Binder substitutions against a bacterial UPF0033 domain-containing protein

The target is a UPF0033 domain-containing protein from bacteria.

Target sequence: MKESDTLPLLLDITRETCPMTFVRTRLALDGMPDGGLLRVTLHGEEPLKNVTRSAKSLGHTILAIEEESDGNHILTIRKKEEG

Starting minibinder sequence: SESRRRELLEELIELGDNILEFLLKLDKDGEVSRRERRNARRNLEEFIELAEENPEEFEEIVEEYEDDPEYAEQVIFFEDILSSAESIFRMIDQ

This is the structural model for those sequences.
Amino acid sequence: MKESDTLPLLLDITRETCPMTFVRTRLALDGMPDGGLLRVTLHGEEPLKNVTRSAKSLGHTILAIEEESDGNHILTIRKKEEG
Amino acid sequence: SESRRRELLEELIELGDNILEFLLKLDKDGEVSRRERRNARRNLEEFIELAEENPEEFEEIVEEYEDDPEYAEQVIFFEDILSSAESIFRMIDQ
């Protein structure tokens, strides 16, 4: 398959605080095709908790949470399939 | 009652949608008018008042509708509004 261009959408909200972490993540997910992948880089335990909770509550799937240095996390989310 | 709970839900949705639209515009454009700030403050204050005046119904609304695909997106935002109210007020008043 020659679709190596199909990459996750990237979102860096390491400089944001709630509620803008939620708002920007929602905007990105809303604009994605169903089943699409979003990689969110965020800073701190509070944004990680809030964004993760919001994505799960909306029915999206958390595929991975990766730890980086200095309190940064990379969250990989798959947008739900609307039936 | 179910009728009162439904009326409260719909009012909270309208207020929450207005707050979300304000936050999206502020994020996208970086500037909003004095009228838009005044409206956002009024919407946020009214949202908080409704939640505080109807705490049991608010809790029931969240529990009932957070898993309802028609309303889940709006209802999940209700809790974020309340938990982030101080931050939203600061963004309105900057």
């Amino acid at each position: 398959m020659k679709e190596s261009d199909t990459l996750p959408l990237l979102l860096d909200i390491t400089r944001e605080t709630c509620p803008m972490t939620f708002v920007r993540t929602r905007l990105a997910l809303d604009g994605m095709p169903d089943g699409g992948l979003l990689r969110v880089t965020l800073h701190g335990e509070e944004p990680l908790k809030n964004v993760t909770r919001s994505a799960k509550s909306l029915g999206h799937t958390i595929l991975a949470i990766e730890e980086e240095s200095d309190g940064n996390h990379i969250l990989t989310i798959r947008k739900k399939e609307e039936g | 009652s179910e009728s009162r709970r439904r009326e409260l839900l719909e009012e909270l949705i309208e207020l929450g949608d207005n707050i979300l639209e304000f936050l999206l515009k502020l994020d996208k454009d970086g500037e909003v008018s004095r009228r838009e700030r005044r409206n956002a403050r009024r919407n946020l204050e009214e949202f908080i008042e409704l939640a505080e005046e109807n705490p049991e119904e608010f809790e029931e609304i969240v529990e009932e509708y957070e898993d309802d695909p028609e309303y889940a997106e709006q209802v999940i935002f209700f809790e974020d509004i309340l938990s982030s109210a101080e931050s939203i007020f600061r963004m309105i008043d900057q």

All structures and binding effects described here are computed predictions, and none has been measured.

1. The first variant changes Ser87 to Thr in helix 4 of the binder, where the serine grazes target Cys18 and Pro19. Predicted affinity is essentially unchanged, so the starting design remains the current lead. Threonine only brushes Pro19, which suggests that this position contributes little.

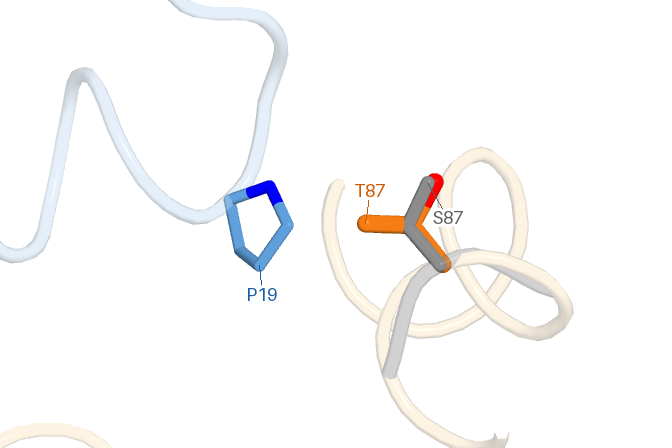
Ser87 to Thr near target Pro19, with the old binder overlaid on the new pose, the old side chain gray, the new one orange and target residues blue. Here and below, any dashes link polar atoms that lie close in one sampled model; the description keeps to bonds found in a majority of the models.

2. Leu20 to Pro replaces a helix 1 side chain that rests against target Val23. This variant is expected to be a weaker binder. It has no reliable modelled pose, but proline lacks a backbone amide hydrogen and probably disturbs the helix.

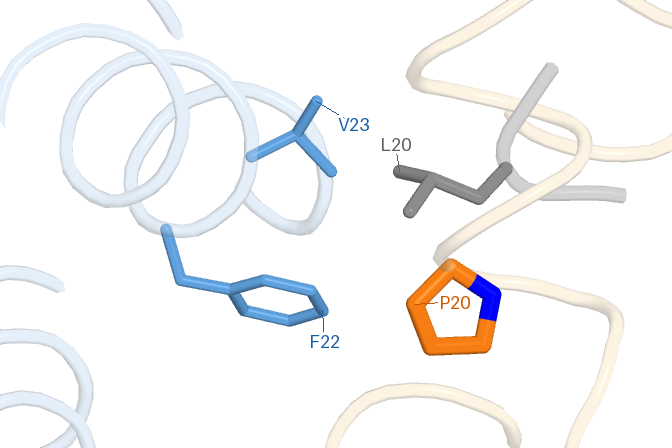
Leu20 to Pro beside target Phe22 and Val23.

3. Two substitutions come together: Leu23 to Ile in helix 1 and Ser84 to Leu in helix 4. The original leucine contacts target Met20 and Val23, and the serine contacts target Pro19. The pair is predicted to be damaging. The complex cannot be modelled with confidence, and either substitution could be responsible.

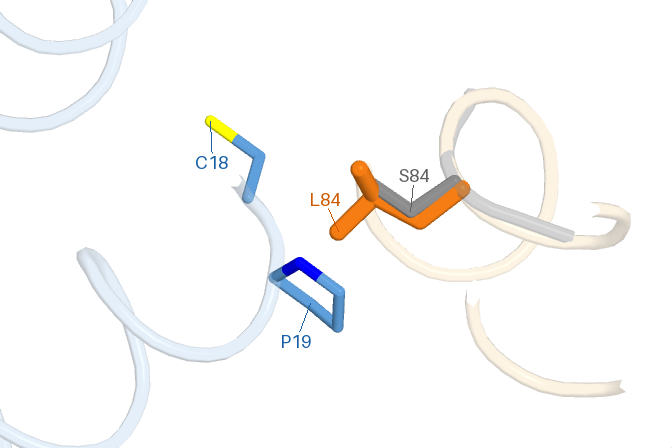
Ser84 to Leu near target Cys18 and Pro19, with the variant overlaid on the earlier design's pose.

4. Ala72 to Phe enlarges a helix 4 residue that lightly touches target Leu58. Predicted affinity is lower. No dependable pose shows why, though there may be too little room for an aromatic ring.

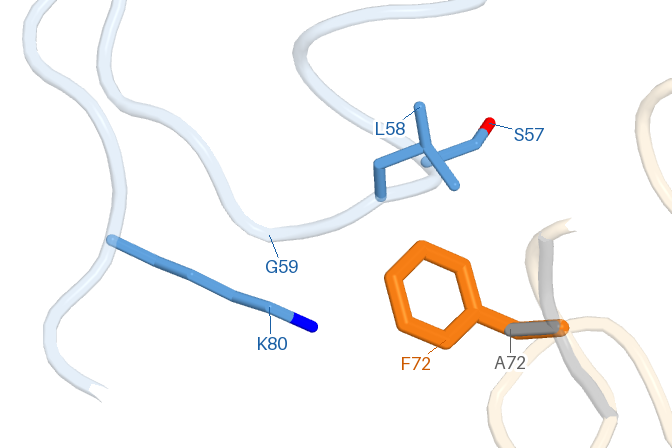
Ala72 to Phe, overlaid on the earlier design's pose, near target Ser57, Leu58, Gly59 and Lys80.

5. Glu79 to Tyr, also in helix 4, replaces the partner in a salt bridge with target Arg53. The substitution is expected to hurt. The binder's placement becomes uncertain, so the lost salt bridge need not be the cause; the bulky ring may simply fit poorly.

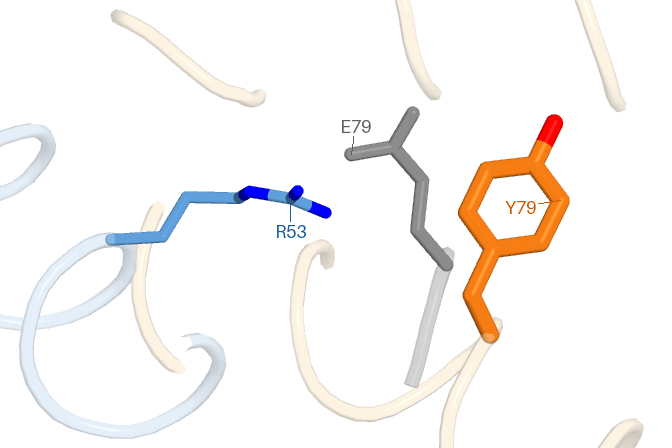
Glu79 to Tyr beside target Arg53.

6. Asp27 to Ala trims a helix 1 residue that lies against target Met20 and Arg24, forming a salt bridge with the arginine while sitting near the like charge of target Glu16. Predicted affinity is much higher, and this variant becomes the current lead. Alanine just brushes target Met20, Val23, Arg24 and Leu27, while binder Leu20, Lys28 and Ile76 gain contacts with target Phe22, Leu27 and Arg53, respectively. Removing a carboxylate from a largely nonpolar patch, and from the vicinity of Glu16, probably outweighs the lost salt bridge.

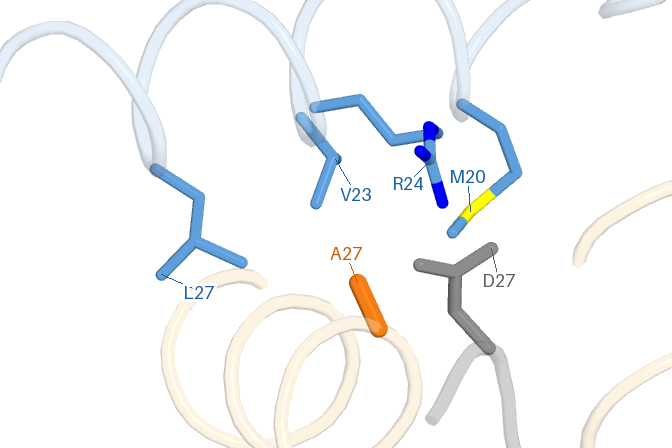
Asp27 to Ala among target Met20, Val23, Arg24 and Leu27.

7. Ala27 to Phe puts a ring where the alanine lightly meets that same patch. The result is expected to be a weaker binder than the current lead. Phenylalanine packs against target Met20, but binder Lys28 loses target Leu27 and binder Glu79 loses its salt bridge. Other helix 4 contacts also change, suggesting that the ring shifts how the binder sits.

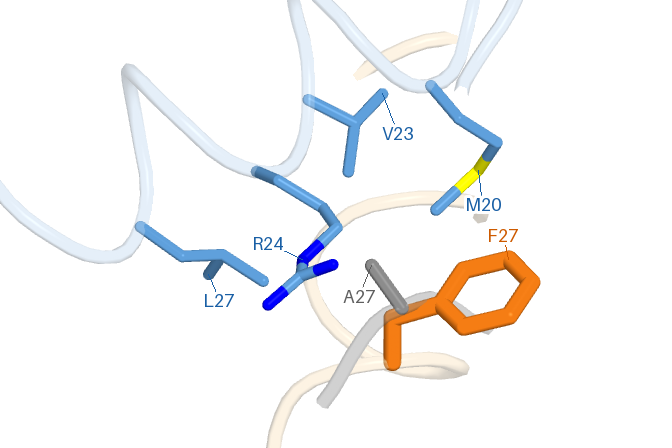
Ala27 to Phe among target Met20, Val23, Arg24 and Leu27.

8. Leu24 to Gly removes a helix 1 side chain that nestles against target Val23 and Leu27. This is predicted to be severely damaging. Glycine scarcely reaches either residue, and the salt bridge from binder Glu79 disappears. Lost hydrophobic packing is the likely cause, perhaps compounded by glycine's tendency to loosen helices.

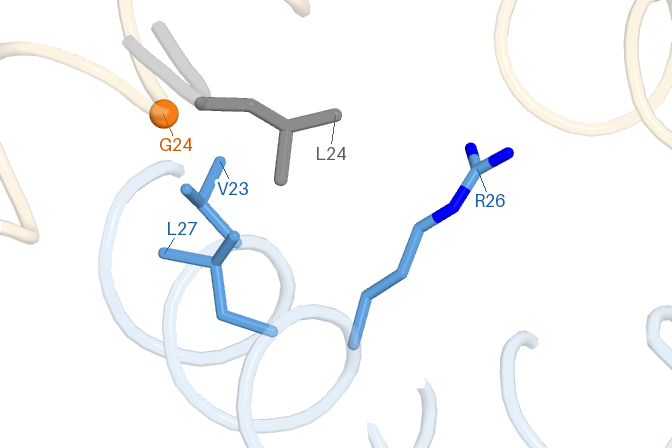
Leu24 to Gly facing target Val23, Arg26 and Leu27.

9. Leu23 to Gln and Leu24 to Ile alter neighbors in helix 1. Both leucines contact target Val23, and Leu24 also contacts target Leu27. Predicted affinity is far lower. No trustworthy pose emerges; the pair may spoil the helix's nonpolar face, but this variant cannot separate their effects.

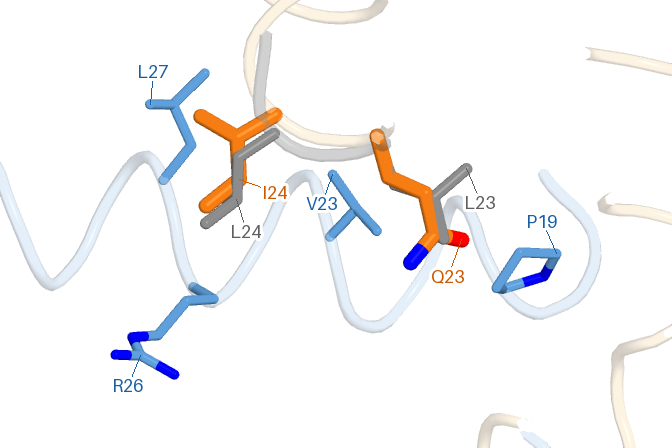
Leu23 to Gln and Leu24 to Ile near target Pro19, Val23, Arg26 and Leu27.

10. Leu24 to Ile now appears alone, at the contact with target Val23 and Leu27. It is expected to hurt badly. Isoleucine only skims both residues, so hydrophobicity seems insufficient without leucine's shape, which branches farther from the backbone. This substitution could account for the previous result, leaving the effect of binder Gln23 unknown.

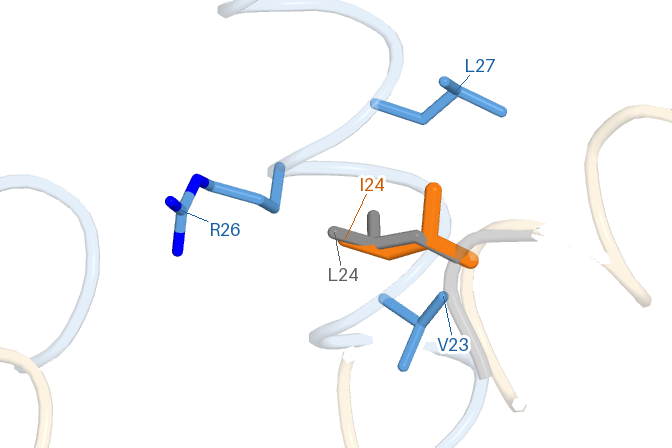
Leu24 to Ile facing target Val23, Arg26 and Leu27.

11. Glu73 to Asp and Asp80 to Asn both lie in helix 4. Glu73 forms a salt bridge with target Arg26 and contacts target Leu58, while Asp80 grazes target Asn50. The pair is predicted to be tolerated, without a clear gain, and is not carried forward. Asp73 keeps both interactions and adds a hydrogen bond to target Ser57, and Asn80 makes one to Asn50. Binder Leu20 loses target Phe22, which may offset these additions.

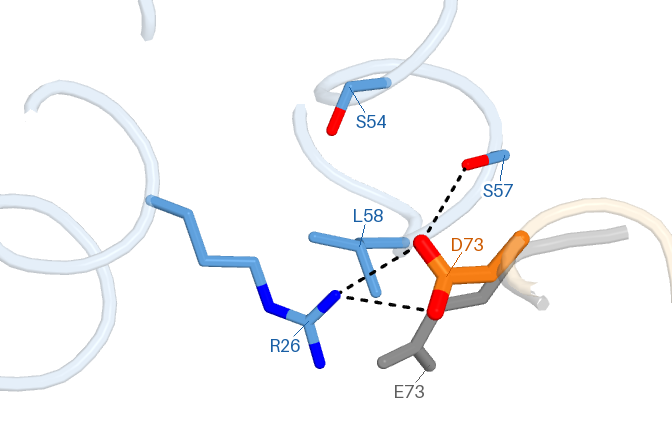
Glu73 to Asp near target Arg26, Ser54, Ser57 and Leu58.

12. Lys28 to Trp changes a helix 1 residue that leans on target Leu27. Predicted affinity is lower. Tryptophan touches the same leucine, so the contacts do not explain the decline.

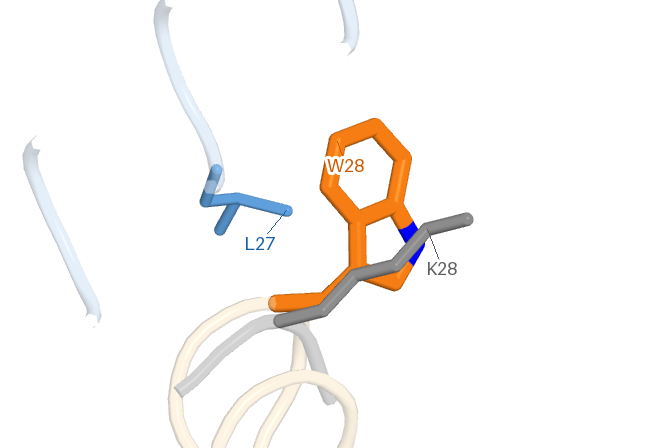
Lys28 to Trp beside target Leu27.

13. Leu24 to Glu is combined with Glu66 to Leu. Leu24 packs against target Val23 and Leu27, and Glu66, in helix 3, just reaches target Arg53. A weaker binder is expected. Glu24 keeps the Leu27 contact and forms a salt bridge with target Arg26, but gives up Val23 and approaches the like charge of target Asp30. Leu66 makes no consistent contact. Charge at position 24 is a plausible cause, though it is not isolated here.

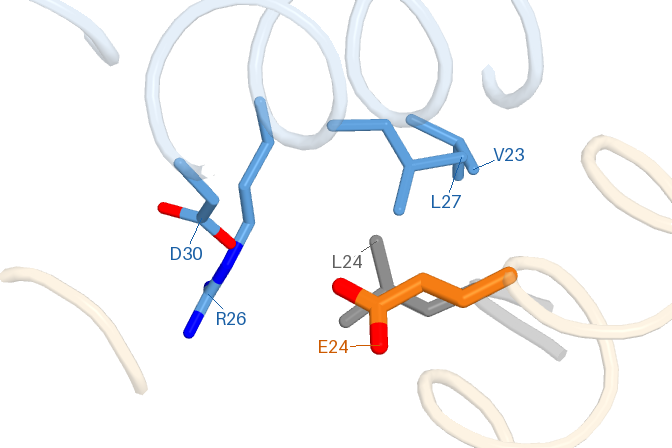
Leu24 to Glu near target Val23, Arg26, Leu27 and Asp30.

14. Glu79 to Asp shortens the helix 4 side chain that pairs with target Arg53. Predicted affinity is about the same, and the current lead stays. Aspartate has no lasting target contact, while binder Ile76 gains one with target Ser54. The salt bridge therefore looks dispensable, and its loss alone is unlikely to explain the tyrosine result.

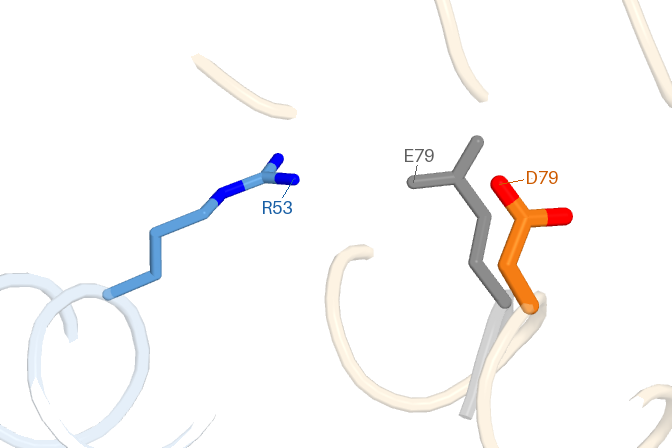
Glu79 to Asp beside target Arg53.

15. Glu73 to Asp returns, this time with Phe77 to Ser, one turn along helix 4. Glu73 engages target Arg26 and Leu58, and Phe77 rests on target Phe22. The combination is predicted to be highly damaging. It yields no reliable pose, but since Asp73 is tolerated in variant 11, losing the hydrophobic side chain at position 77 is the likelier cause.

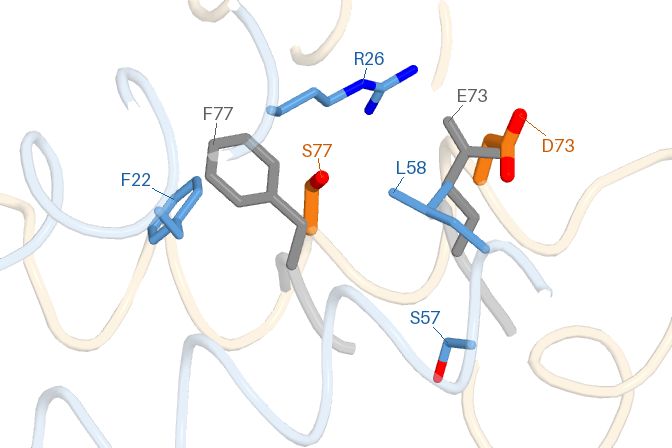
Glu73 to Asp and Phe77 to Ser near target Phe22, Arg26, Ser57 and Leu58.

16. Ala27 to Leu enlarges the helix 1 residue that skims target Met20, Val23, Arg24 and Leu27. Predicted affinity is much lower. The new leucine presses against all of them, binder Asp80 and Ser84 gain contacts with target Cys18, and binder Asp67 replaces Glu79 as the partner of target Arg53. As with phenylalanine, added bulk may force a less favorable seating, although the contacts do not show why leucine fares worse.

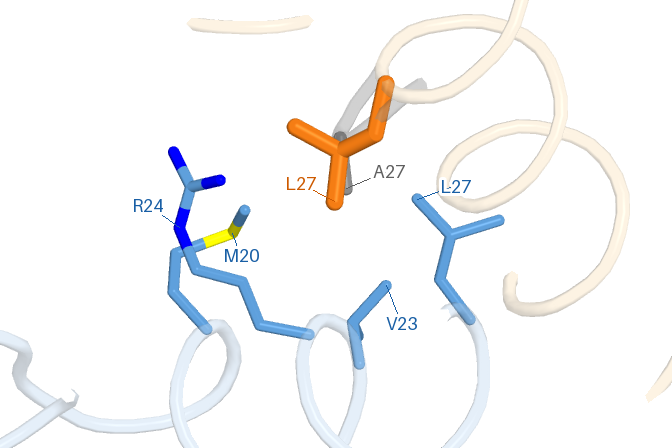
Ala27 to Leu among target Met20, Val23, Arg24 and Leu27.

17. Phe77 to Leu and Ser84 to Arg change helix 4 residues that contact target Phe22 and Pro19, respectively. The pair is predicted to be advantageous and joins Ala27 in the current lead. Leu77 keeps the Phe22 contact. Arg84 lies along target Cys18, hydrogen bonds to its backbone and forms a salt bridge with target Glu46. Arginine's reach and positive charge could explain the gain, but neither substitution is tested alone.

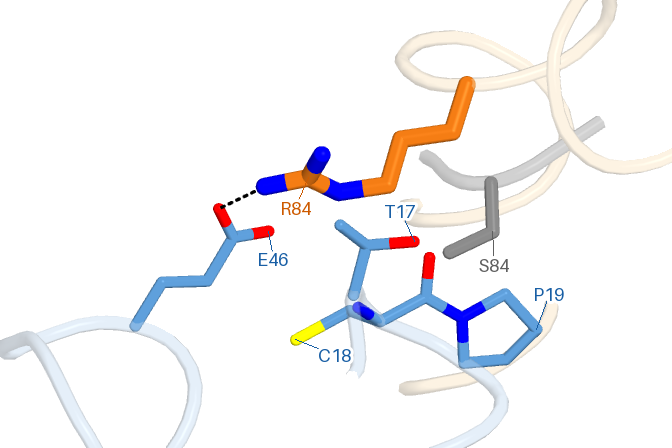
Ser84 to Arg near target Thr17, Cys18, Pro19 and Glu46.

18. Asp80 to Ile replaces a helix 4 residue that, in the current lead, touches target Pro19, hydrogen bonds to target Asn50 and sits near the like charge of target Glu46. The variant is expected to be a stronger binder and becomes the current lead. Isoleucine packs against target Cys18, Pro19 and Phe22, and binder Glu79 regains its salt bridge. Nonpolar packing and relief of charge repulsion may both contribute. The neutral result with Asn80 in variant 11, though in a different background, hints that removing the charge is not enough.

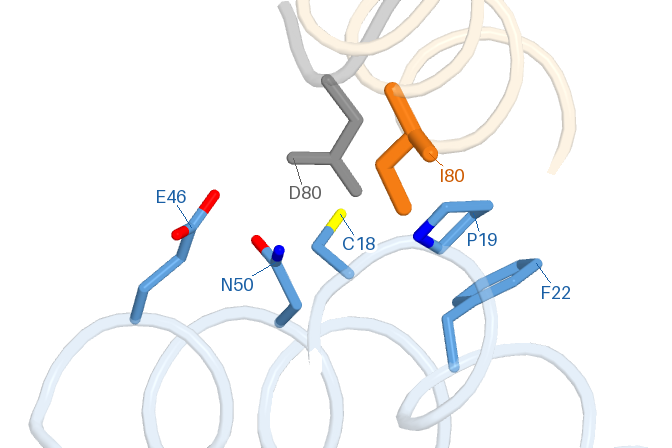
Asp80 to Ile among target Cys18, Pro19, Phe22, Glu46 and Asn50.

The best design overall is variant 18, which carries Asp27 to Ala, Phe77 to Leu, Asp80 to Ile and Ser84 to Arg. Its predicted affinity is far higher than that of the starting design, and its interface is modelled with confidence.

Final sequence: SESRRRELLEELIELGDNILEFLLKLAKDGEVSRRERRNARRNLEEFIELAEENPEEFEEIVEEYEDDPEYAEQVILFEIILSRAESIFRMIDQ

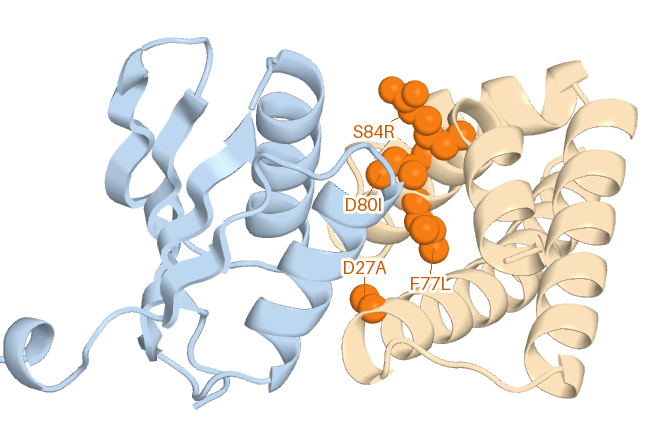
The final complex, with the target pale blue, the binder pale orange and the side chains that differ from the start as orange spheres.

The predictions favor a binder whose helices 1 and 4 cover the target's nonpolar stretch of Cys18, Pro19, Met20, Phe22, Val23 and Leu27. On helix 1, they favor leucine at position 24 and a small, uncharged alanine at 27, with Leu20, Leu23 and Lys28 retained. On helix 4, they favor a hydrophobic leucine or phenylalanine at 77 and isoleucine at 80. Around this core, an acidic residue at binder position 73 pairs with target Arg26, and arginine at 84, favored together with Leu77, pairs with target Glu46. Binder positions 79 and 87 accept conservative changes.

The predictions argue against proline at binder position 20, glycine or isoleucine at 24, aspartate or bulky side chains at 27, and the aromatic residues tried at 28, 72 and 79. Glutamate at 24 and serine at 77 also look unfavorable, although that evidence comes from paired substitutions.